Student: The target is a bacterial histidine phosphatase family protein: MRIVLIRHGETEWNRIRRFQGRSDIPLNERGKEQVRALAEVLKNEHVAALYTSPLTRAVETALIIGTYHPAAPLLLEEGFVEMDLGEFDGMDAAHWAEHHAEFMKQWIKSPGVLQMPGGESLAQVQARAVASLKRIIQAHGAGESLLVCSHNFVILTLLCHAFHRPLDEFRTLKQDTAAFSTLTVSADGTLAVETLNERSHLRA

The starting binder is this nanobody, numbered sequentially along its chain: EVQLVESGGGLVQPGRSLTLSCAASGFTVSDAVMGWYRQAPGKQRELVAAIVRENTFYADSVKGRFTISRDNAKNSIYLQMNSLRPEDTALYYCAAQLPYPNKQYWGQGTQVTVSS

Predicted structure:
């Protein structure tokens, strides 16, 4: 079984470097172009299902890709919704770094269990994302390919899980907008990372 | 039981307008991702428009001419199709993606034919 982890295309908040958690920002025009290019790369993939975060930017990504996979159902998965950034949602990254420097130091040093004020920790994101991934794997056959449209922190926590890497090291991994990483699932249920942050279909 | 019933299709001349309706039962349309798809003879089904929470999405081929809307009181969605062209000729389907059960549902379709 193959699982293609897709980060949604660019949104305006990505372009202007504004933090984006549960705020429901759609793809911008460049994001739609990125996802069309991604869809061309994935058009020959034998897809059994497209799972997506319910947030608009992820659903739009899944809808564009799904134009090449008309037989594959599009399925919503709450466990793949982006990290709840709480009070930091919508904040400009430069403003955040300036006005929340002590939180930023803790975030750099020990991010895994650090709670966003009014939001989640990476550990909470990983727990729900892994639970959803396990349920999805059990719902499909060994020879099938699945697409999962989600977000930065969800995908990075799933990659940490697949690499057996602690969440405090999540910043050693990268997933660009409209890029994908591929997991394989062995017969015994073991996850392996086949490709990481594939973005050759994207322009600079 | 989930049901989607499309209506409002028909034969129209190029440049004219048509409104499609989709009445939903067995779920609340505001809880789902609702969309319009179309399939021309010999072609694959394609997305036309969708409502995703508070946002709308349109295929490039219909942007600026078609408008999707949702009426929660009537538990229905609509597709307003303006400036119709012969290439808009297709069987139009209403679709719903529900979170629980996590399943996609389809109507039977309504035919739109644009011909001079």
């Amino acid at each position: 079984m193959r699982i293609v982890l897709i980060r949604h295309g660019e949104t305006e908040w990505n372009r202007i470097r504004r933090f984006q958690g549960r705020s429901d920002i759609p793809l911008n025009e460049r994001g739609k172009e990125q996802v069309r290019a991604l869809a061309e790369v994935l058009k020959n993939e034998h897809v059994a299902a497209l799972y997506t975060s319910p947030l608009t930017r992820a659903v739009e990504t899944a809808l564009i890709i799904g134009t090449y996979h008309p037989a594959a159902p599009l399925l919503l998965e709450e466990g793949f919704v982006e990290m709840d950034l709480g009070e930091f949602d919508g904040m400009d990254a430069a403003h955040w770094a300036e006005h929340h420097a002590e939180f930023m130091k803790q975030w750099i040093k020990s991010p895994g269990v650090l709670q966003m004020p009014g939001g989640e920790s990476l550990a909470q994101v990983q727990a729900r994302a892994v639970a959803s991934l396990k349920r999805i794997i059990q719902a499909h056959g060994a020879g099938e390919s699945l697409l999962v449209c989600s977000h930065n922190f969800v995908i990075l926590t799933l990659l940490c899980h697949a690499f057996h890497r602690p969440l405090d090291e999540f910043r050693t991994l990268k997933q660009d907008t409209a890029a994908f990483s591929t997991l394989t699932v062995s017969a015994d249920g073991t996850l392996a990372v086949e490709t990481l942050n594939e973005r050759s279909h994207l322009r600079a | 039981e989930v049901q989607l019933v499309e209506s409002g299709g028909g034969l129209v001349q190029p440049g004219r307008s048509l409104t499609l309706s989709c009445a939903a039962s067995g779920f609340t349309v505001s809880d789902a991702v609702m969309g319009w798809y179309r399939q021309a003879p010999g072609k694959q089904r394609e997305l036309v428009a969708a409502i995703v929470r508070e946002n709308t999405f349109y295929a490039d081929s219909v942007k600026g001419r078609f408008t999707i809307s949702r009426d929660n009181a009537k538990n229905s969605i609509y597709l307003q199709m303006n400036s119709l062209r012969p290439e808009d000729t297709a069987l139009y389907y209403c679709a719903a993606q529900l979170p629980y059960p996590n399943k996609q549902y389809w109507g039977q379709g309504t035919q739109v034919t644009v011909s001079s």

How does it sit?

Tutor: Every structure and binding outcome here is predicted rather than measured. CDR3 lies along the target's Leu74–Leu76 strand, with binder Asn102 and Gln104 hydrogen-bonding to its backbone. Binder Val33, Leu47, Val52 and Phe57 cover the target helix carrying Val59, Leu63 and Ile64, while framework Asp60 and Lys63 form salt bridges with target Arg36 and Glu29. This design is our reference until a mutant outranks it.

Student: How would you describe the impact of p.Gln97Arg on binding?

Tutor: Strongly negative, the prediction says. Gln97 in CDR3 rests against target Leu74, and with arginine the binder has no reliable placement. A long, charged side chain probably suits that hydrophobic spot poorly.

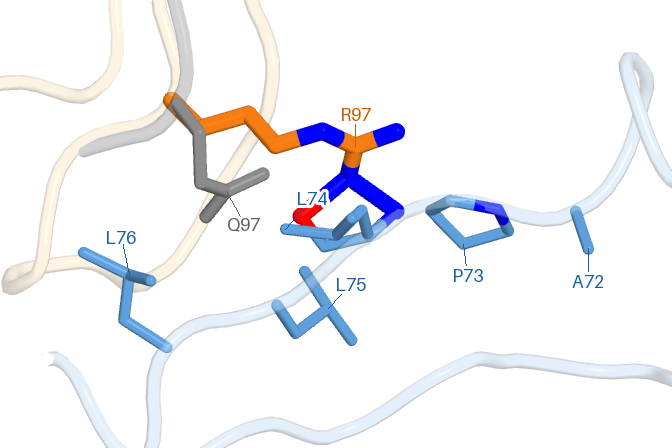
The p.Gln97Arg replacement near target Leu74, with the old side chain gray, the new one orange and target residues blue. Only one of the repeated predictions is pictured each time, with dashes for its possible hydrogen bonds; only those that persist from model to model count as bonds in the text.

Student: Does p.Asn102Trp compromise recognition of the target?

Tutor: Yes, predicted recognition suffers badly. Binder Asn102 touches target Leu75 and hydrogen-bonds to the Leu76 backbone. The mutant's pose is uncertain, but a bulky indole plausibly cannot reproduce that amide's bond.

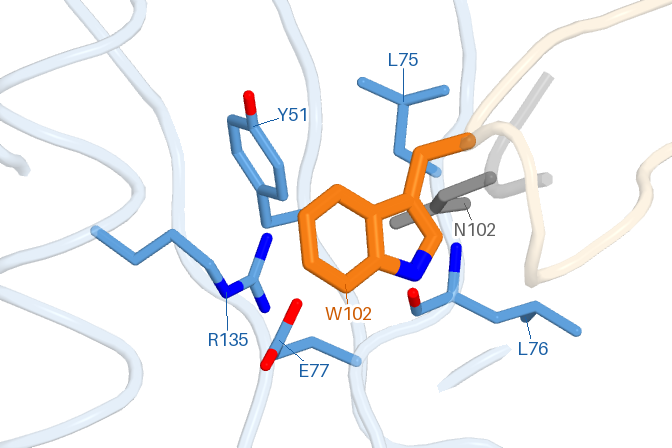
The p.Asn102Trp replacement, overlaid on the reference pose near target Leu75 and Leu76.

Student: Does p.Thr56Ala + p.Pro99Val weaken or strengthen binding?

Tutor: It strengthens predicted binding, and this mutant becomes the reference. Thr56 in CDR2 only grazes target Glu60, and alanine makes no lasting contact. In CDR3, Val99 keeps proline's contact with target Leu76 and adds Glu78. Binder Arg53 also gains a salt bridge to target Asp24. Since the replacements come together, neither can take the credit alone.

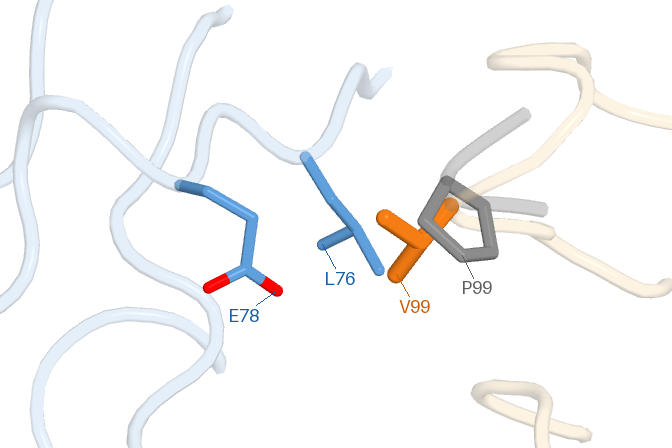
The p.Pro99Val replacement beside target Leu76 and Glu78.

Student: Would p.Val33Phe make the binder better?

Tutor: Probably not; it is predicted to be worse. Val33 in CDR1 touches target Val59 and Leu76, whereas phenylalanine trades Val59 for Leu74. CDR2 contacts shift too: Arg53 switches its salt bridge from target Asp24 to Glu78, and packing against target Thr56 and Ile64 is lost. Despite some new contacts, the ring seems to push the binder away from the helix.

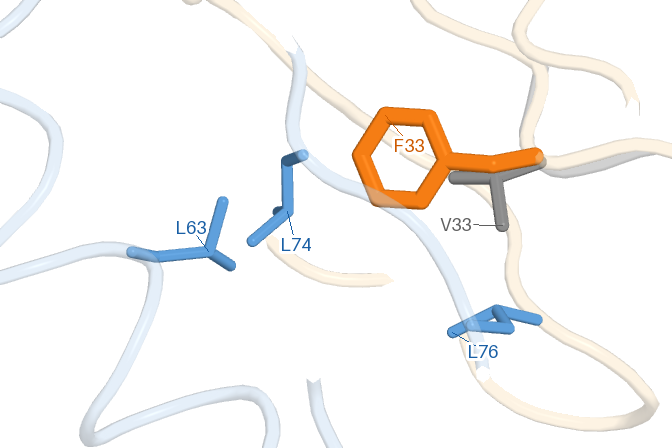
The p.Val33Phe replacement near target Leu74 and Leu76, with the reference overlaid on the mutant's pose.

Student: Is the p.Phe57Leu mutant a stronger binder than the reference, or a weaker one?

Tutor: A stronger one, by prediction, so it becomes the reference. Both side chains at this CDR2 position lie against target Leu63 and Ile64, so the contacts alone don't explain the gain. Leucine may simply fit that aliphatic surface more comfortably.

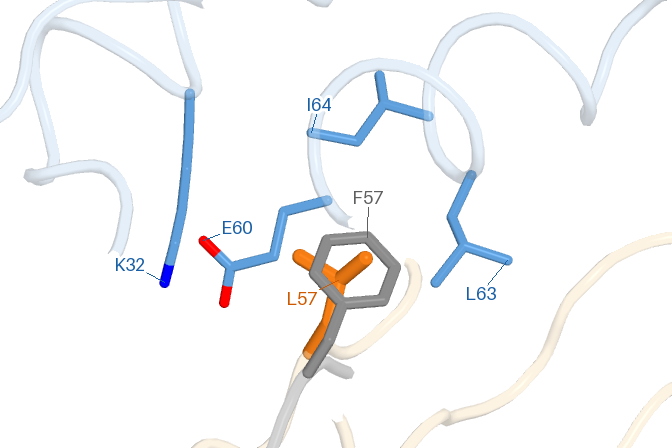
The p.Phe57Leu replacement beside target Leu63 and Ile64.

Student: Consider p.Asn55Gly. Does it raise, lower or preserve binding?

Tutor: It is expected to preserve it, and the reference stays. Asn55 in CDR2 leans on target Pro26, while glycine just brushes target Thr56 and Glu60. Binder Glu54 gains a backbone hydrogen bond with target Thr56 but approaches the like-charged Asp24, so gains and losses may cancel.

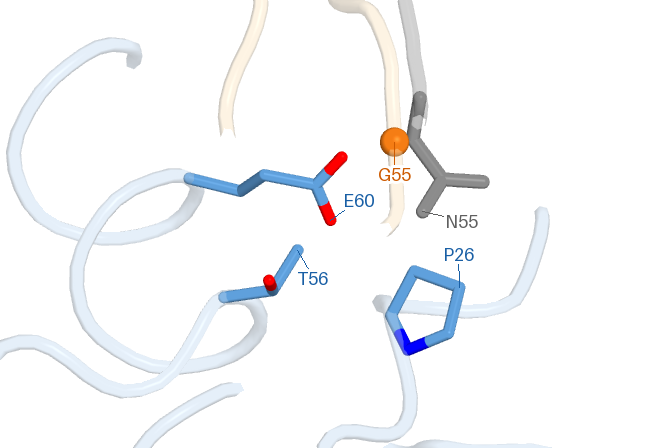
The p.Asn55Gly replacement near target Pro26, Thr56 and Glu60.

Student: What impact does p.Leu57Tyr have on binding?

Tutor: Most likely a very negative one, going by the prediction. Tyrosine keeps leucine's contact with target Leu63 and hydrogen-bonds to Glu60, but gives up Ile64. Binder Ala50 gains contact with target Leu63, while binder Val52 loses target Thr56. The new bond apparently cannot compensate for a poorer hydrophobic fit.

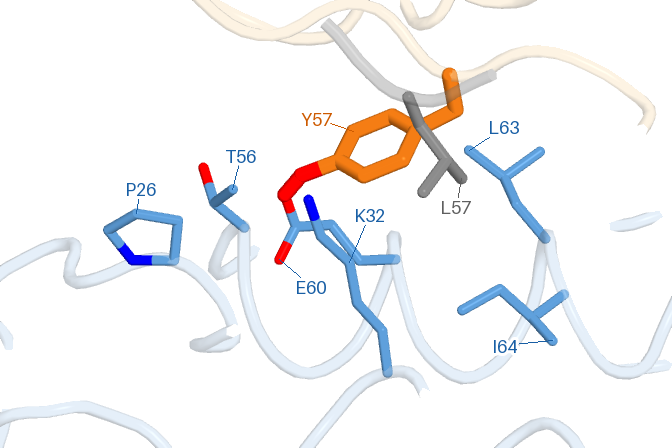
The p.Leu57Tyr replacement beside target Glu60, Leu63 and Ile64.

Student: Does p.Gln104Val compromise recognition?

Tutor: Yes, severely, as modelled. Gln104 in CDR3 hydrogen-bonds to the backbone of target Leu74, and the valine mutant cannot be placed with confidence. Valine's short, nonpolar side chain cannot make that bond, which is the likely cause.

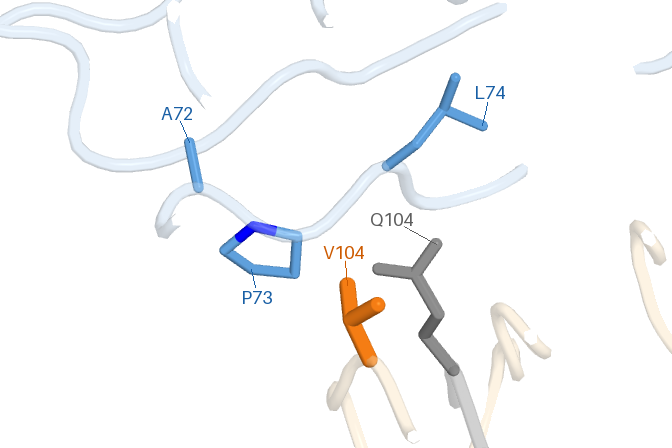
The p.Gln104Val replacement near target Pro73 and Leu74.

Student: Does p.Asn102Phe weaken or strengthen binding?

Tutor: It greatly weakens predicted binding, and no dependable pose emerges. Phenylalanine removes the amide that bonds to the target's Leu76 backbone. As with tryptophan, a large hydrophobic ring appears to be no substitute.

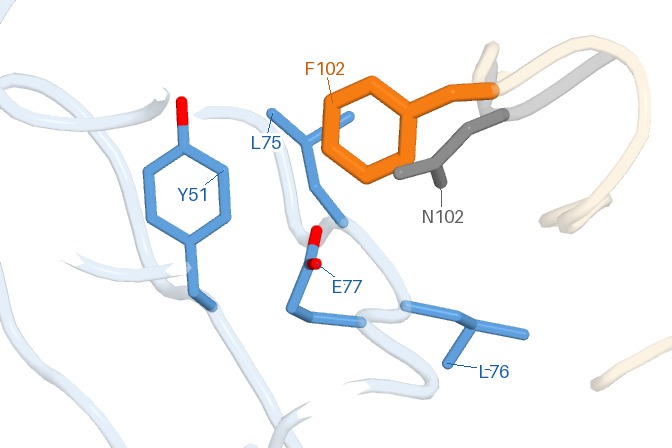
The p.Asn102Phe replacement, overlaid on the reference pose near target Leu75 and Leu76.

Student: Would p.Val33Pro + p.Asn102Val improve the binder?

Tutor: Probably not; the prediction is far worse. In the reference, binder Val33 touches target Val59 and binder Asn102 bonds to the target strand, whereas the mutant's placement is unresolved. Losing the amide could matter, and proline could distort CDR1, but their effects cannot be separated.

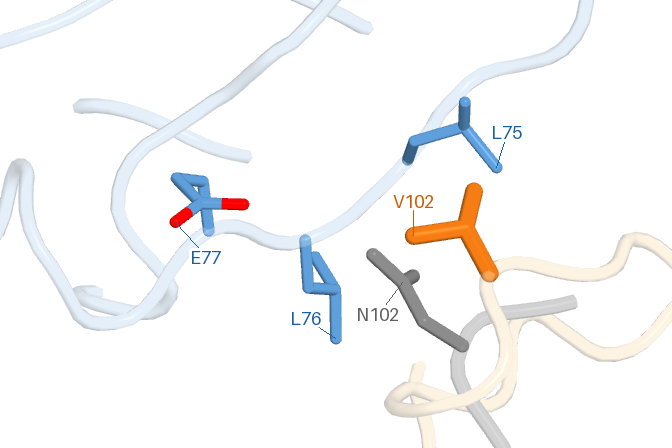
The p.Asn102Val replacement, overlaid on the reference pose near target Leu75, Leu76 and Glu77.

Student: Which better describes p.Asn55Ser: stronger than the reference, or weaker?

Tutor: Stronger, as computed, and it is carried forward. Serine exchanges asparagine's contact with target Pro26 for a hydrogen bond to Glu60, and binder Gln97 gains one to the target's Leu74 backbone. A small hydroxyl seems well placed to meet that carboxylate, something glycine cannot offer.

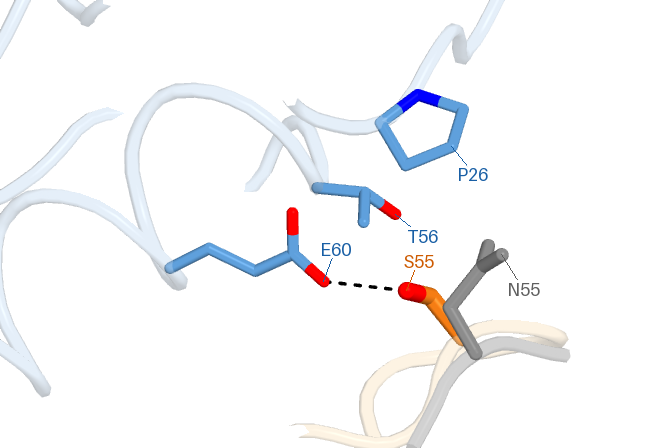
The p.Asn55Ser replacement near target Pro26, Thr56 and Glu60.

Student: Consider p.Asn102Gln. Does it raise, lower or preserve binding?

Tutor: It raises predicted binding substantially, giving a new reference. Glutamine retains the contact with target Leu75 and the bond to the Leu76 backbone. It also reaches target Tyr51 and hydrogen-bonds to Glu77 and Arg135, although binder Gln97 loses its bond to the strand. The extra methylene apparently lets the amide find more partners.

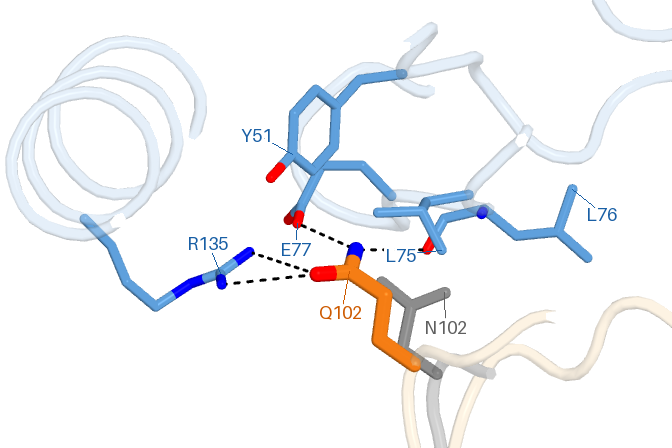
The p.Asn102Gln replacement among target Tyr51, Leu76, Glu77 and Arg135.

Student: How would you describe the impact of p.Leu98Phe?

Tutor: Negligible, according to the prediction, so Leu98 stays. Either side chain at this CDR3 position only skims target Leu76. Binder Gln97 and Gln102 lose some packing against that leucine, at no evident cost.

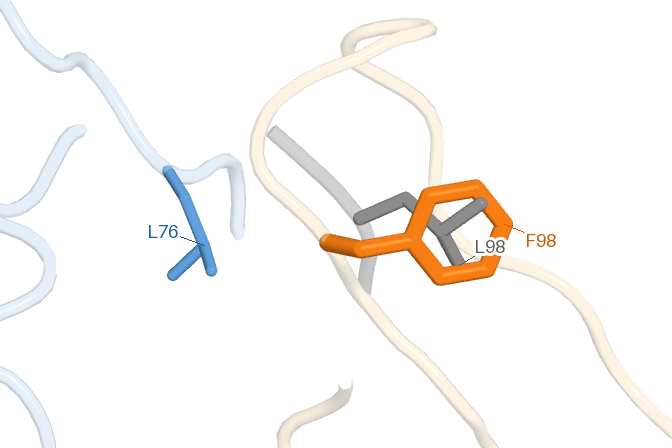
The p.Leu98Phe replacement near target Leu76.

Student: Does p.Val99Leu compromise recognition?

Tutor: No, predicted recognition is essentially unaffected, and the reference keeps valine. Leucine holds the same contacts with target Leu76 and Glu78 and adds Glu77, while framework Arg45 bonds to the target's Pro70 backbone. More contacts need not mean a better design.

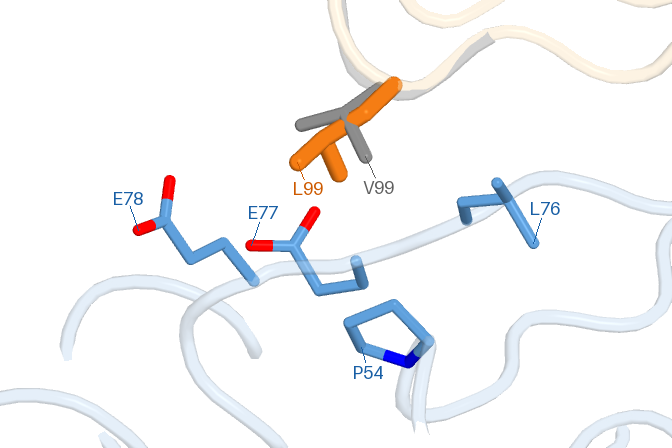
The p.Val99Leu replacement beside target Leu76, Glu77 and Glu78.

Student: Does p.Gln104Tyr weaken or strengthen binding?

Tutor: It is predicted to weaken it sharply. Binder Gln104 rests on target Pro73 and bonds to the Leu74 backbone, while the mutant finds no convincing arrangement. Tyrosine can form hydrogen bonds, but its rigid ring probably holds the hydroxyl out of position.

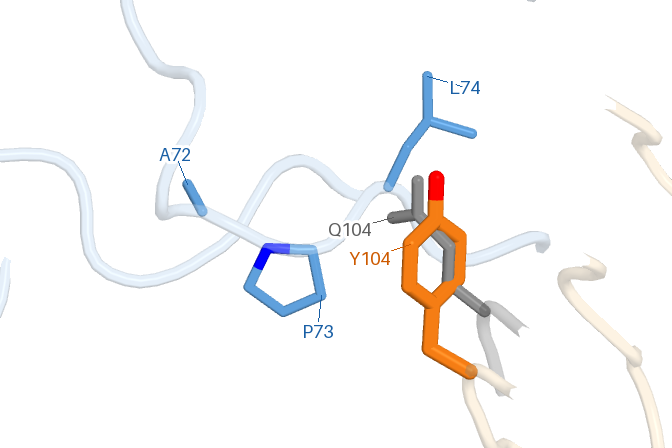
The p.Gln104Tyr replacement near target Ala72, Pro73 and Leu74.

Student: Would p.Ala50Ile + p.Gln102Asn make the binder better?

Tutor: Probably not; it is modelled as much worse, with no trustworthy pose. Ala50 in CDR2 sits at the edge of target Leu63, where isoleucine might crowd the interface. Returning to Asn102 presumably forfeits the bonds to target Glu77 and Arg135. Earlier designs dock with asparagine, which casts suspicion on isoleucine too.

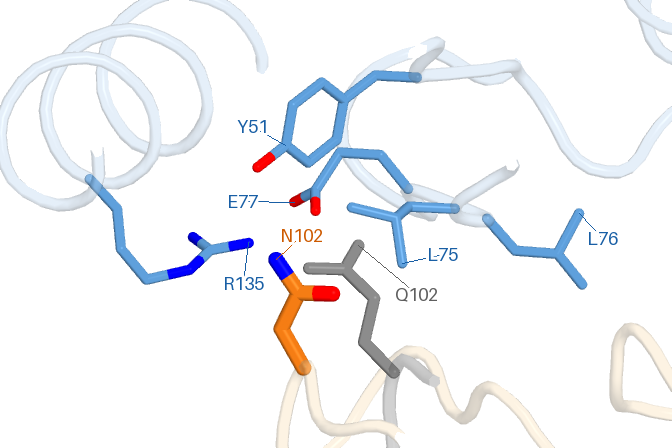
The p.Gln102Asn replacement among target Tyr51, Leu76, Glu77 and Arg135.

Student: Which design ranks best overall?

Tutor: The one carrying p.Asn55Ser + p.Thr56Ala + p.Phe57Leu + p.Pro99Val + p.Asn102Gln. It has a confidently modelled interface and is predicted to bind far better than the starting design. Its sequence is: EVQLVESGGGLVQPGRSLTLSCAASGFTVSDAVMGWYRQAPGKQRELVAAIVRESALYADSVKGRFTISRDNAKNSIYLQMNSLRPEDTALYYCAAQLVYPQKQYWGQGTQVTVSS

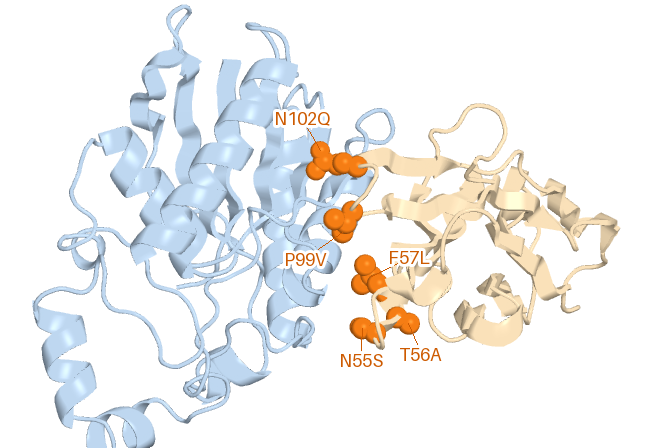
The whole final complex, with the target pale blue, the binder pale orange and side chains that differ from the start as orange spheres.

Student: So what does this target want from a binder?

Tutor: Along the target's Leu74–Leu76 strand, the predictions favor side-chain amides that bond to the backbone: glutamine at binder positions 102 and 104. Gln97 and a modest aliphatic residue at 99, valine or leucine, pack alongside them.

Over the target helix, they favor compact hydrophobic residues, namely binder Val33, Leu47, Val52 and Leu57, with Ser55 bonding to target Glu60. Binder Arg53 and Asp60 supply complementary charges for target Asp24 and Arg36.

They argue against arginine at binder position 97, aromatic rings at 33, 57, 102 and 104, and giving up either amide that holds the strand.